Mutations in a minibinder against a HesB/YadR/YfhF family protein

The target was a HesB/YadR/YfhF family protein from Bacilli.

Target sequence: MKFSVSTEAAKWFIDEFDLEPDAHVRFLTKIYGGIPTVYPDYYLGMSVGEKGDAIFKVVVENIIFYIDNRDAWLLDEYNLNIELRKDEVEYIFTKSEDK

Starting binder sequence: SYYFLADAAANGLEPLVADLIDAGAAAFGPEQRQGDPAALVEKIGRDADKATLKRVLAIVERFLRKHGDRIRPDIRYDVTALKVELREAIAYAQ

The predicted pose of the binder on its target:
């Protein structure tokens, strides 16, 4: 899948942020410290509460996870799958096979 | 961005900002005390070594434990996002 959040990862975000149902978790690009991406000069940041319209959006555990449309280019050549491993969220970028 | 740090008094973040400024000055020199706290945190994320990132993470975690239930939820979300971003930066650092 191009953009996904596992059920376990969604529950982790709910617990970590004390999210209410229908909360929005927005992912965006930044050029300084944060979640590393496959692009050396770019990092993934997050913002909670801001609503937005997005090409890459999933609803998991009644939480809306999305990538800001201004940053949709992150997934031009990669999938982003957000999973939970041993109580830590992992942000997995995998080269897309859709060519 | 980290602009929520600029209004520390209005947002209930004075202890957090004070501790972040101290950590930034220790890492990058005393001139960091005269700058914008949001810019300092951006610099920490960009330029700090793993040890400094861990110190800053501990500052944020302590603040949330002590004060998290007394600050506005949207501000708590911003501080929590910073915490998560710091943890990830540390996990991928050598």

All structures and outcomes described here were predicted by computation, and none was measured.

Step 1, G45A/T80W, scored below the starting design, which remained the parent, meaning the best design so far. The binder's G45 had made a backbone-to-backbone hydrogen bond with target G33, while T80 lay against target E16 and F17. Added bulk may have disturbed either site, but the variant could not be placed reliably.

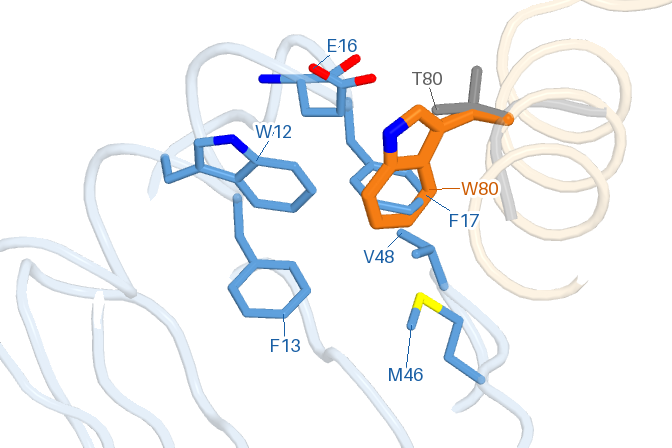
T80W overlaid on the parent's pose, with the old side chain gray, the new one orange, and target residues, including E16 and F17, blue. Dashes in these pictures mark polar contacts in a single prediction; the description keeps to bonds found in a majority of the models.

Step 2, K83Y, brought a large predicted loss. The lysine had formed a salt bridge with E16 on a target helix. The tyrosine's position was uncertain, but losing the positive charge was a likely cause.

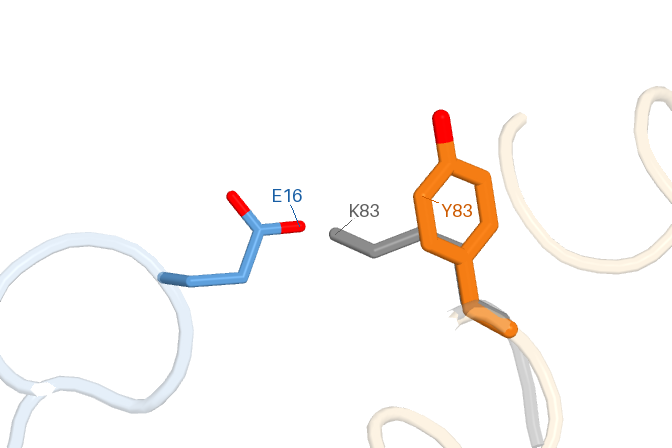
K83Y beside target E16, overlaid on the parent's pose.

In step 3, V84K was strongly disfavored by the calculation. The valine had nestled against the target's W12, F17 and M46. No dependable pose emerged, though this hydrophobic patch would presumably be a poor home for a long, charged side chain.

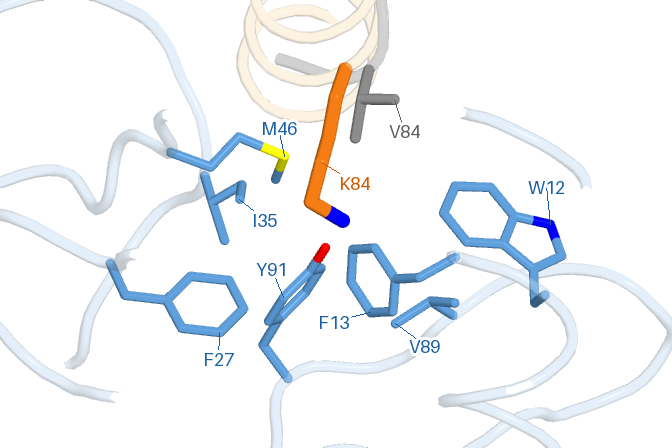
V84K in the parent's pose, with target residues including W12, M46 and Y91.

With R46A/A81M in step 4, the modelled interaction got much weaker. Binder R46 had rested on target Y32, and A81 on target F17 and M46. Trimming the arginine may have removed useful packing, or methionine may have crowded a space suited to alanine. The variant's arrangement was unresolved, and neither mutation was tested alone.

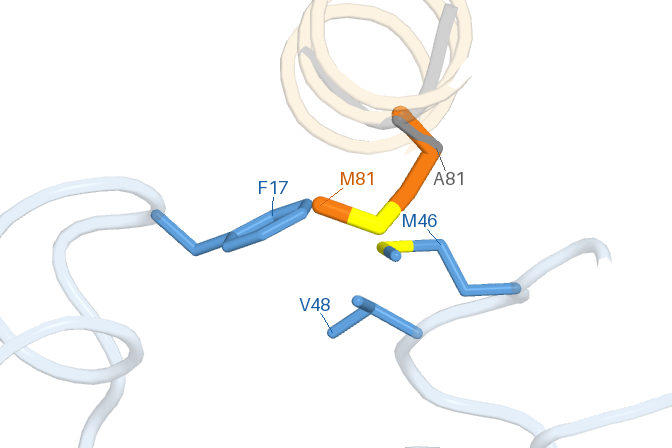
A81M near target F17, M46 and V48, laid onto the parent's pose.

Step 5, Y77E, scored far below the parent. The tyrosine had covered the target's F17, L19 and V48. Glutamate's contacts could not be assigned, but a small charged group was probably a poor substitute for a broad ring on these nonpolar side chains.

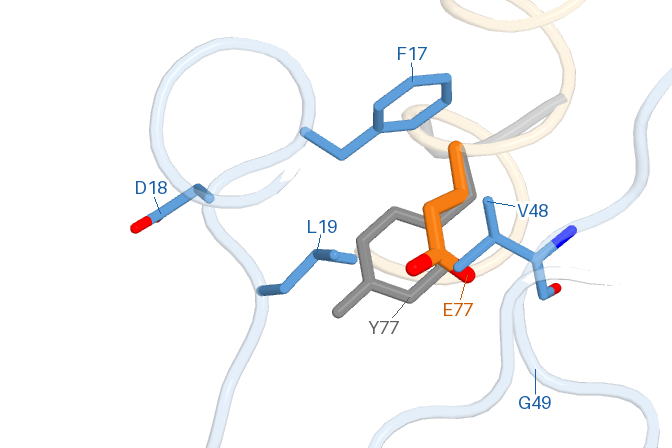
Y77E in the parent's pose, with target residues including F17, L19 and V48.

Step 6, V84I, gave a predicted loss, though a smaller one than lysine had. Isoleucine kept the hydrophobic character that suited target W12, F17 and M46 and added just one carbon. The pose was uncertain, but the result suggested that size and shape mattered here too.

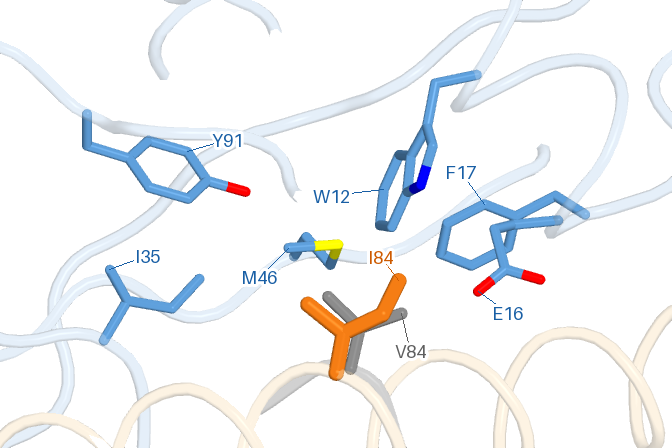
V84I among target residues including W12, F17 and M46.

In step 7, K83L made the modelled interaction much weaker and left the binder without a clear placement. Leucine, like tyrosine, could not replace the salt bridge to target E16. Two quite different neutral residues had now fared poorly, which pointed to the charge.

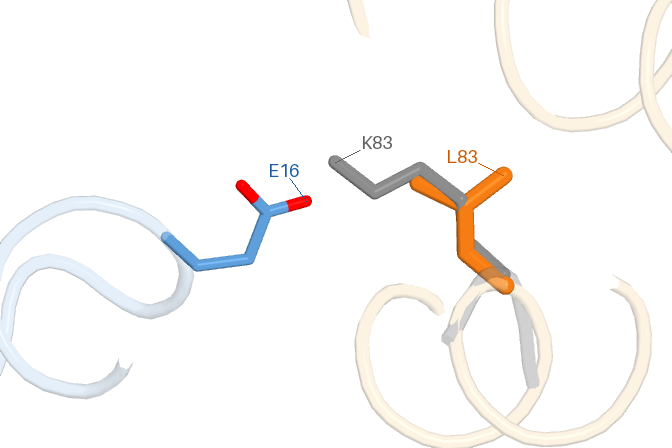
K83L and target E16, shown in the parent's pose.

The calculation strongly disfavored step 8, G45M. A flexible side chain might have upset the close backbone approach to G33 in the target's loop. Without a trustworthy structure, however, the contacts did not establish why methionine cost so much.

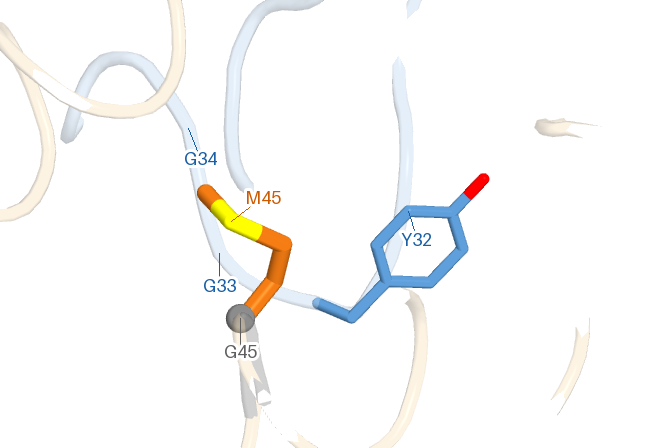
G45M overlaid on the parent's pose beside target Y32, G33 and G34.

Step 9, T80F/E88F, produced a large predicted loss. Binder T80 had touched target E16 and F17, and binder E88 had lain along target I35 and Y91. Aromatic rings might seem suited to such largely nonpolar neighbors, yet no convincing fit was found, and the loss could not be divided between the mutations.

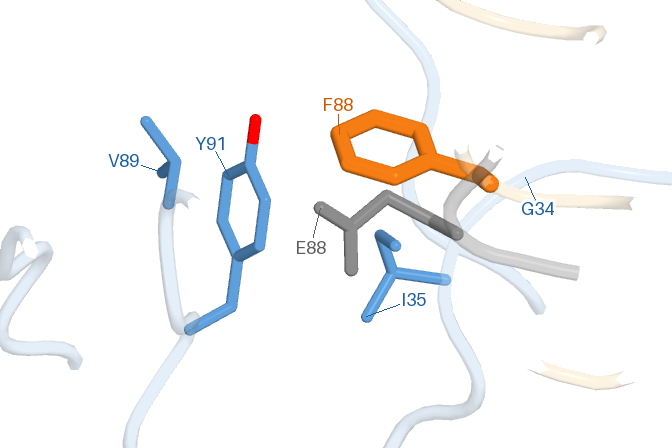
Binder mutation E88F with target G34, I35, V89 and Y91.

E42K/E85D, in step 10, scored far below the parent. Binder E42 had leaned on target Y32. E85 had formed a salt bridge with target K30, touched G34 and hydrogen-bonded to the backbone of M46. The new contacts were unclear: aspartate may have been too short to reach those partners, or the charge reversal at 42 may have hurt.

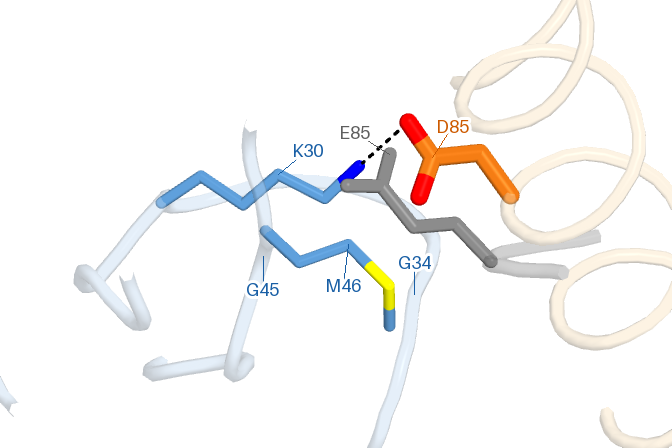
E85D with the target's K30, G34, G45 and M46.

Step 11, R46W, was heavily disfavored by the calculation. The arginine had lain against the ring of target Y32. A rigid, bulky tryptophan perhaps could not settle where that flexible chain had, although there was no firm pose to confirm it.

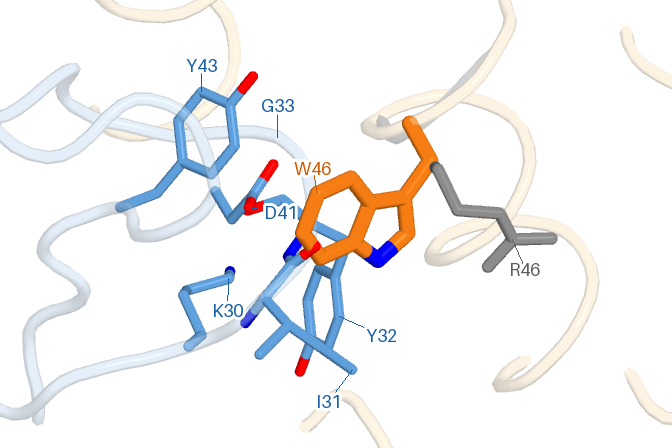
R46W laid onto the parent's pose, with target residues including K30, Y32 and Y43.

In step 12, E85K/Y92M led to a large predicted loss and an ill-defined complex. The first mutation replaced the acidic partner of target K30 with a like charge, and the second removed a ring that had rested on target P36. Repulsion, lost packing or both could have contributed.

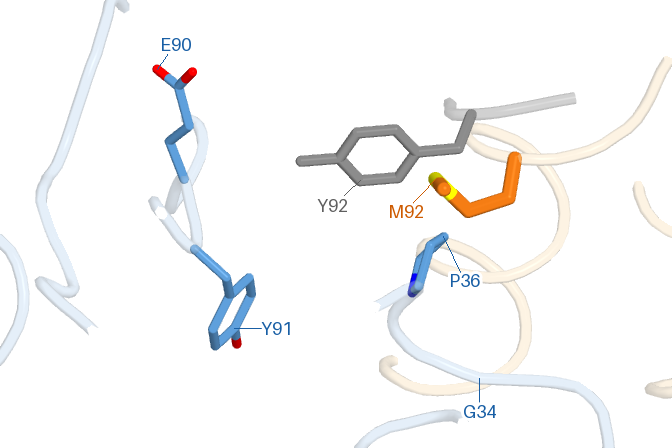
Y92M in the parent's pose, near target G34, P36, E90 and Y91.

The modelled interaction became far weaker with T80I/E85Y in step 13. Isoleucine removed a hydroxyl beside target E16 and F17, and tyrosine offered no negative charge to target K30. Neither could be located with confidence, but the missing salt bridge was a plausible contributor.

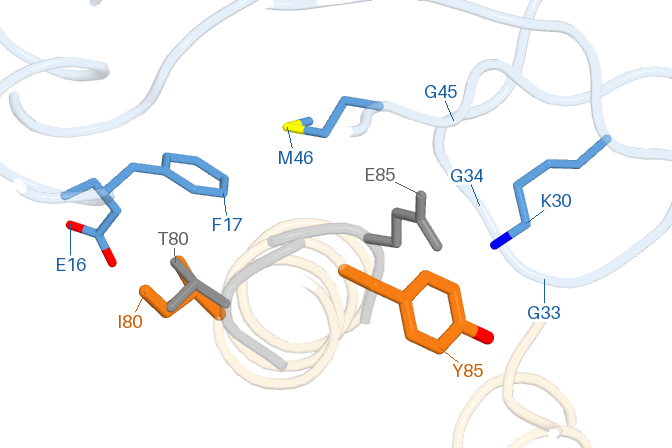
T80I/E85Y with target residues including E16, F17, K30 and M46.

Step 14, T80S/E85R, also scored far below the parent, with no reliable geometry. Serine offered less surface to target E16 and F17, and arginine would be expected to repel target K30. Every replacement of E85 had accompanied a large loss, suggesting that glutamate mattered, although each came with a second mutation.

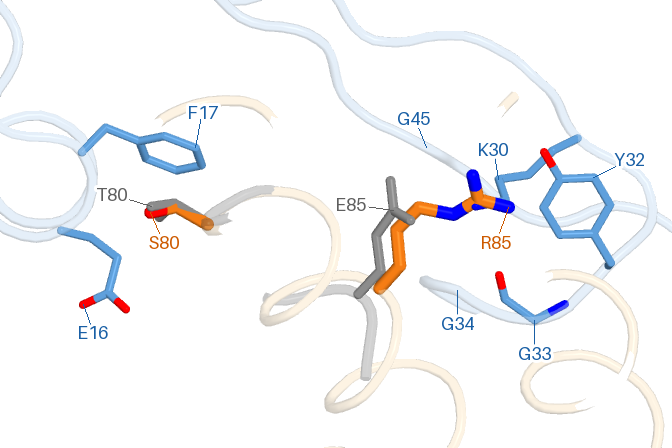
T80S/E85R overlaid on the parent's pose, with target residues including E16, F17 and K30.

Step 15, R87V, was a large predicted loss. The arginine had joined K83, one helical turn away, in pairing with target E16. Valine's placement was doubtful, but it had neither the charge nor the reach for that role.

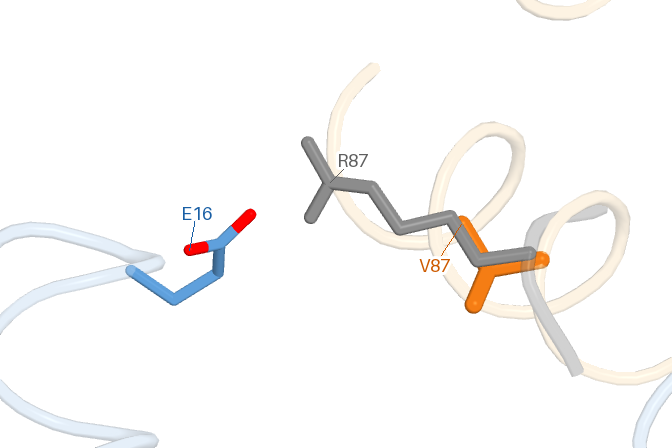
R87V near target E16, laid onto the parent's pose.

In step 16, R87H was strongly disfavored as well, and its pose remained unsettled. Histidine is polar but shorter than arginine and mostly neutral, so it probably could not sustain the salt bridge to target E16. The starting design was still the parent.

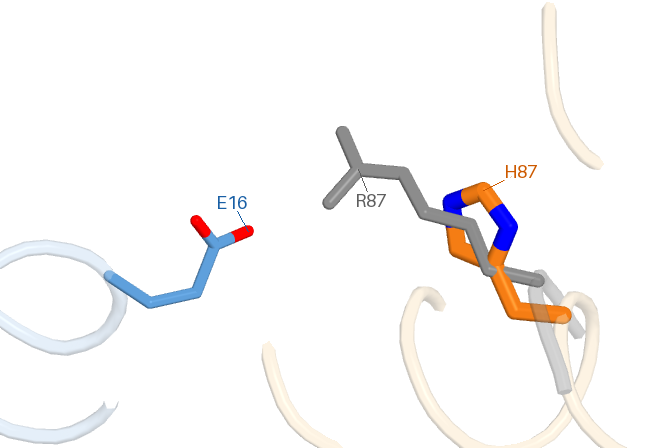
R87H and target E16, shown in the parent's pose.

Step 17, G45F/P73R, gave a large predicted gain and became the parent. In place of glycine's backbone hydrogen bond, F45 lay against target G33 and G34, whose lack of side chains can leave a flat surface for a ring. P73 had made no lasting contact, whereas R73 formed a salt bridge with target E20. Elsewhere, binder E85 gained contact with target I35 but lost its hydrogen bond to M46, and binder R46 left target Y32. The new contacts apparently outweighed the old, though neither mutation could be credited alone.

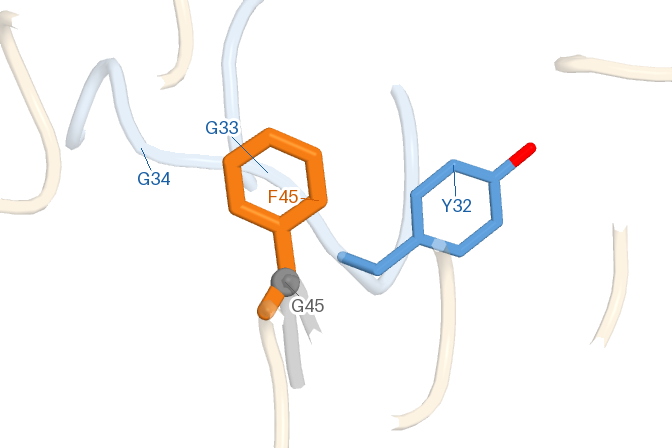
G45F beside target Y32, G33 and G34.

With A91K in step 18, the modelled interaction got stronger, and the mutation was carried forward. Alanine had not steadily engaged the target. Lysine reached the target's E88, on a strand, lying against it and forming a salt bridge. Its length and charge likely explained the gain.

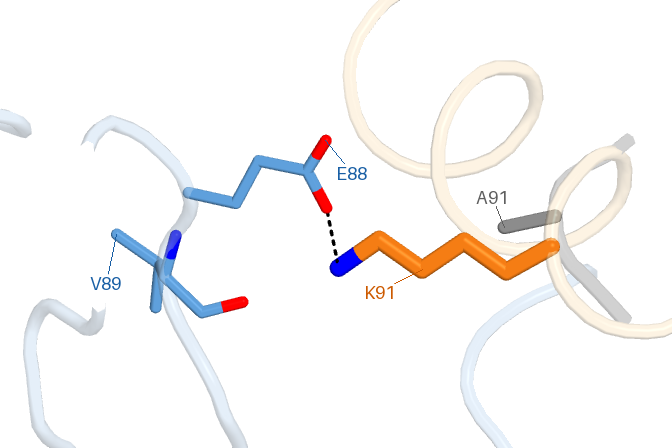
Binder mutation A91K with the target's E88 and V89.

Step 19, F45Y/T80F, scored below this parent and was not kept. Y45 touched target G33 and G34 as phenylalanine had, while F80 retained threonine's contact with target F17 but lost the one with E16. That loss may have mattered, but a cost from the new hydroxyl at 45 could not be excluded.

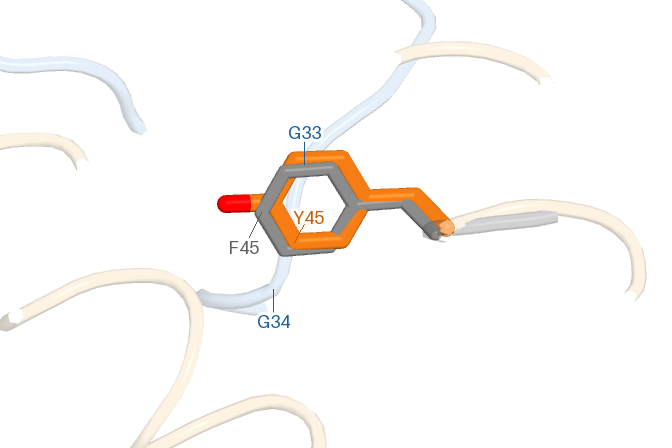
F45Y beside target G33 and G34.

The best design overall came from step 18 and carried G45F/P73R/A91K. It scored far above the start, with a confidently predicted interface.

Final binder sequence: SYYFLADAAANGLEPLVADLIDAGAAAFGPEQRQGDPAALVEKIFRDADKATLKRVLAIVERFLRKHGDRIRRDIRYDVTALKVELREAIKYAQ

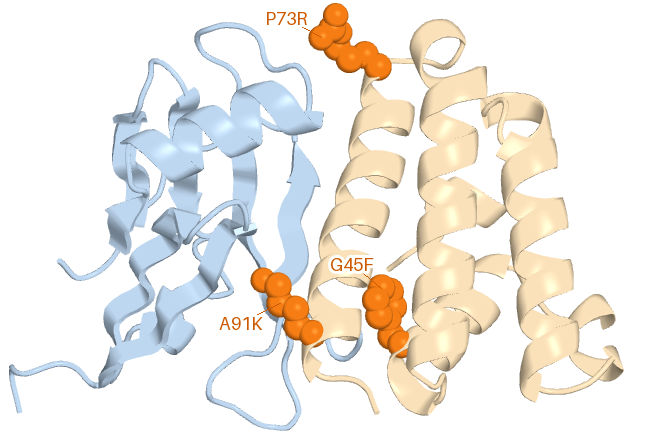
The whole final complex, with the target pale blue, the binder pale orange, and side chains that differ from the start as orange spheres.

Against this target, the predictions favored a binder helix with a closely fitted nonpolar center: aromatic Y77, small A81 and compact V84 on the patch formed by target W12, F17, L19, M46 and V48, with a modest T80 alongside. Around it they favored complementary charges, with binder K83 and R87 at target E16, E85 at target K30, R73 at target E20, and K91 at target E88. Along the target's loop, the preferred design set E42 on Y32, the ring of F45 on G33 and G34, its own E88 on I35, and Y92 on P36.

The calculations argued against charge in the nonpolar center, a larger residue at binder position 84, neutral residues at 83 or 87, methionine at 45 and tryptophan at 46. Replacing T80, A81 or E85 also looked unfavorable, though that evidence came only from paired mutations.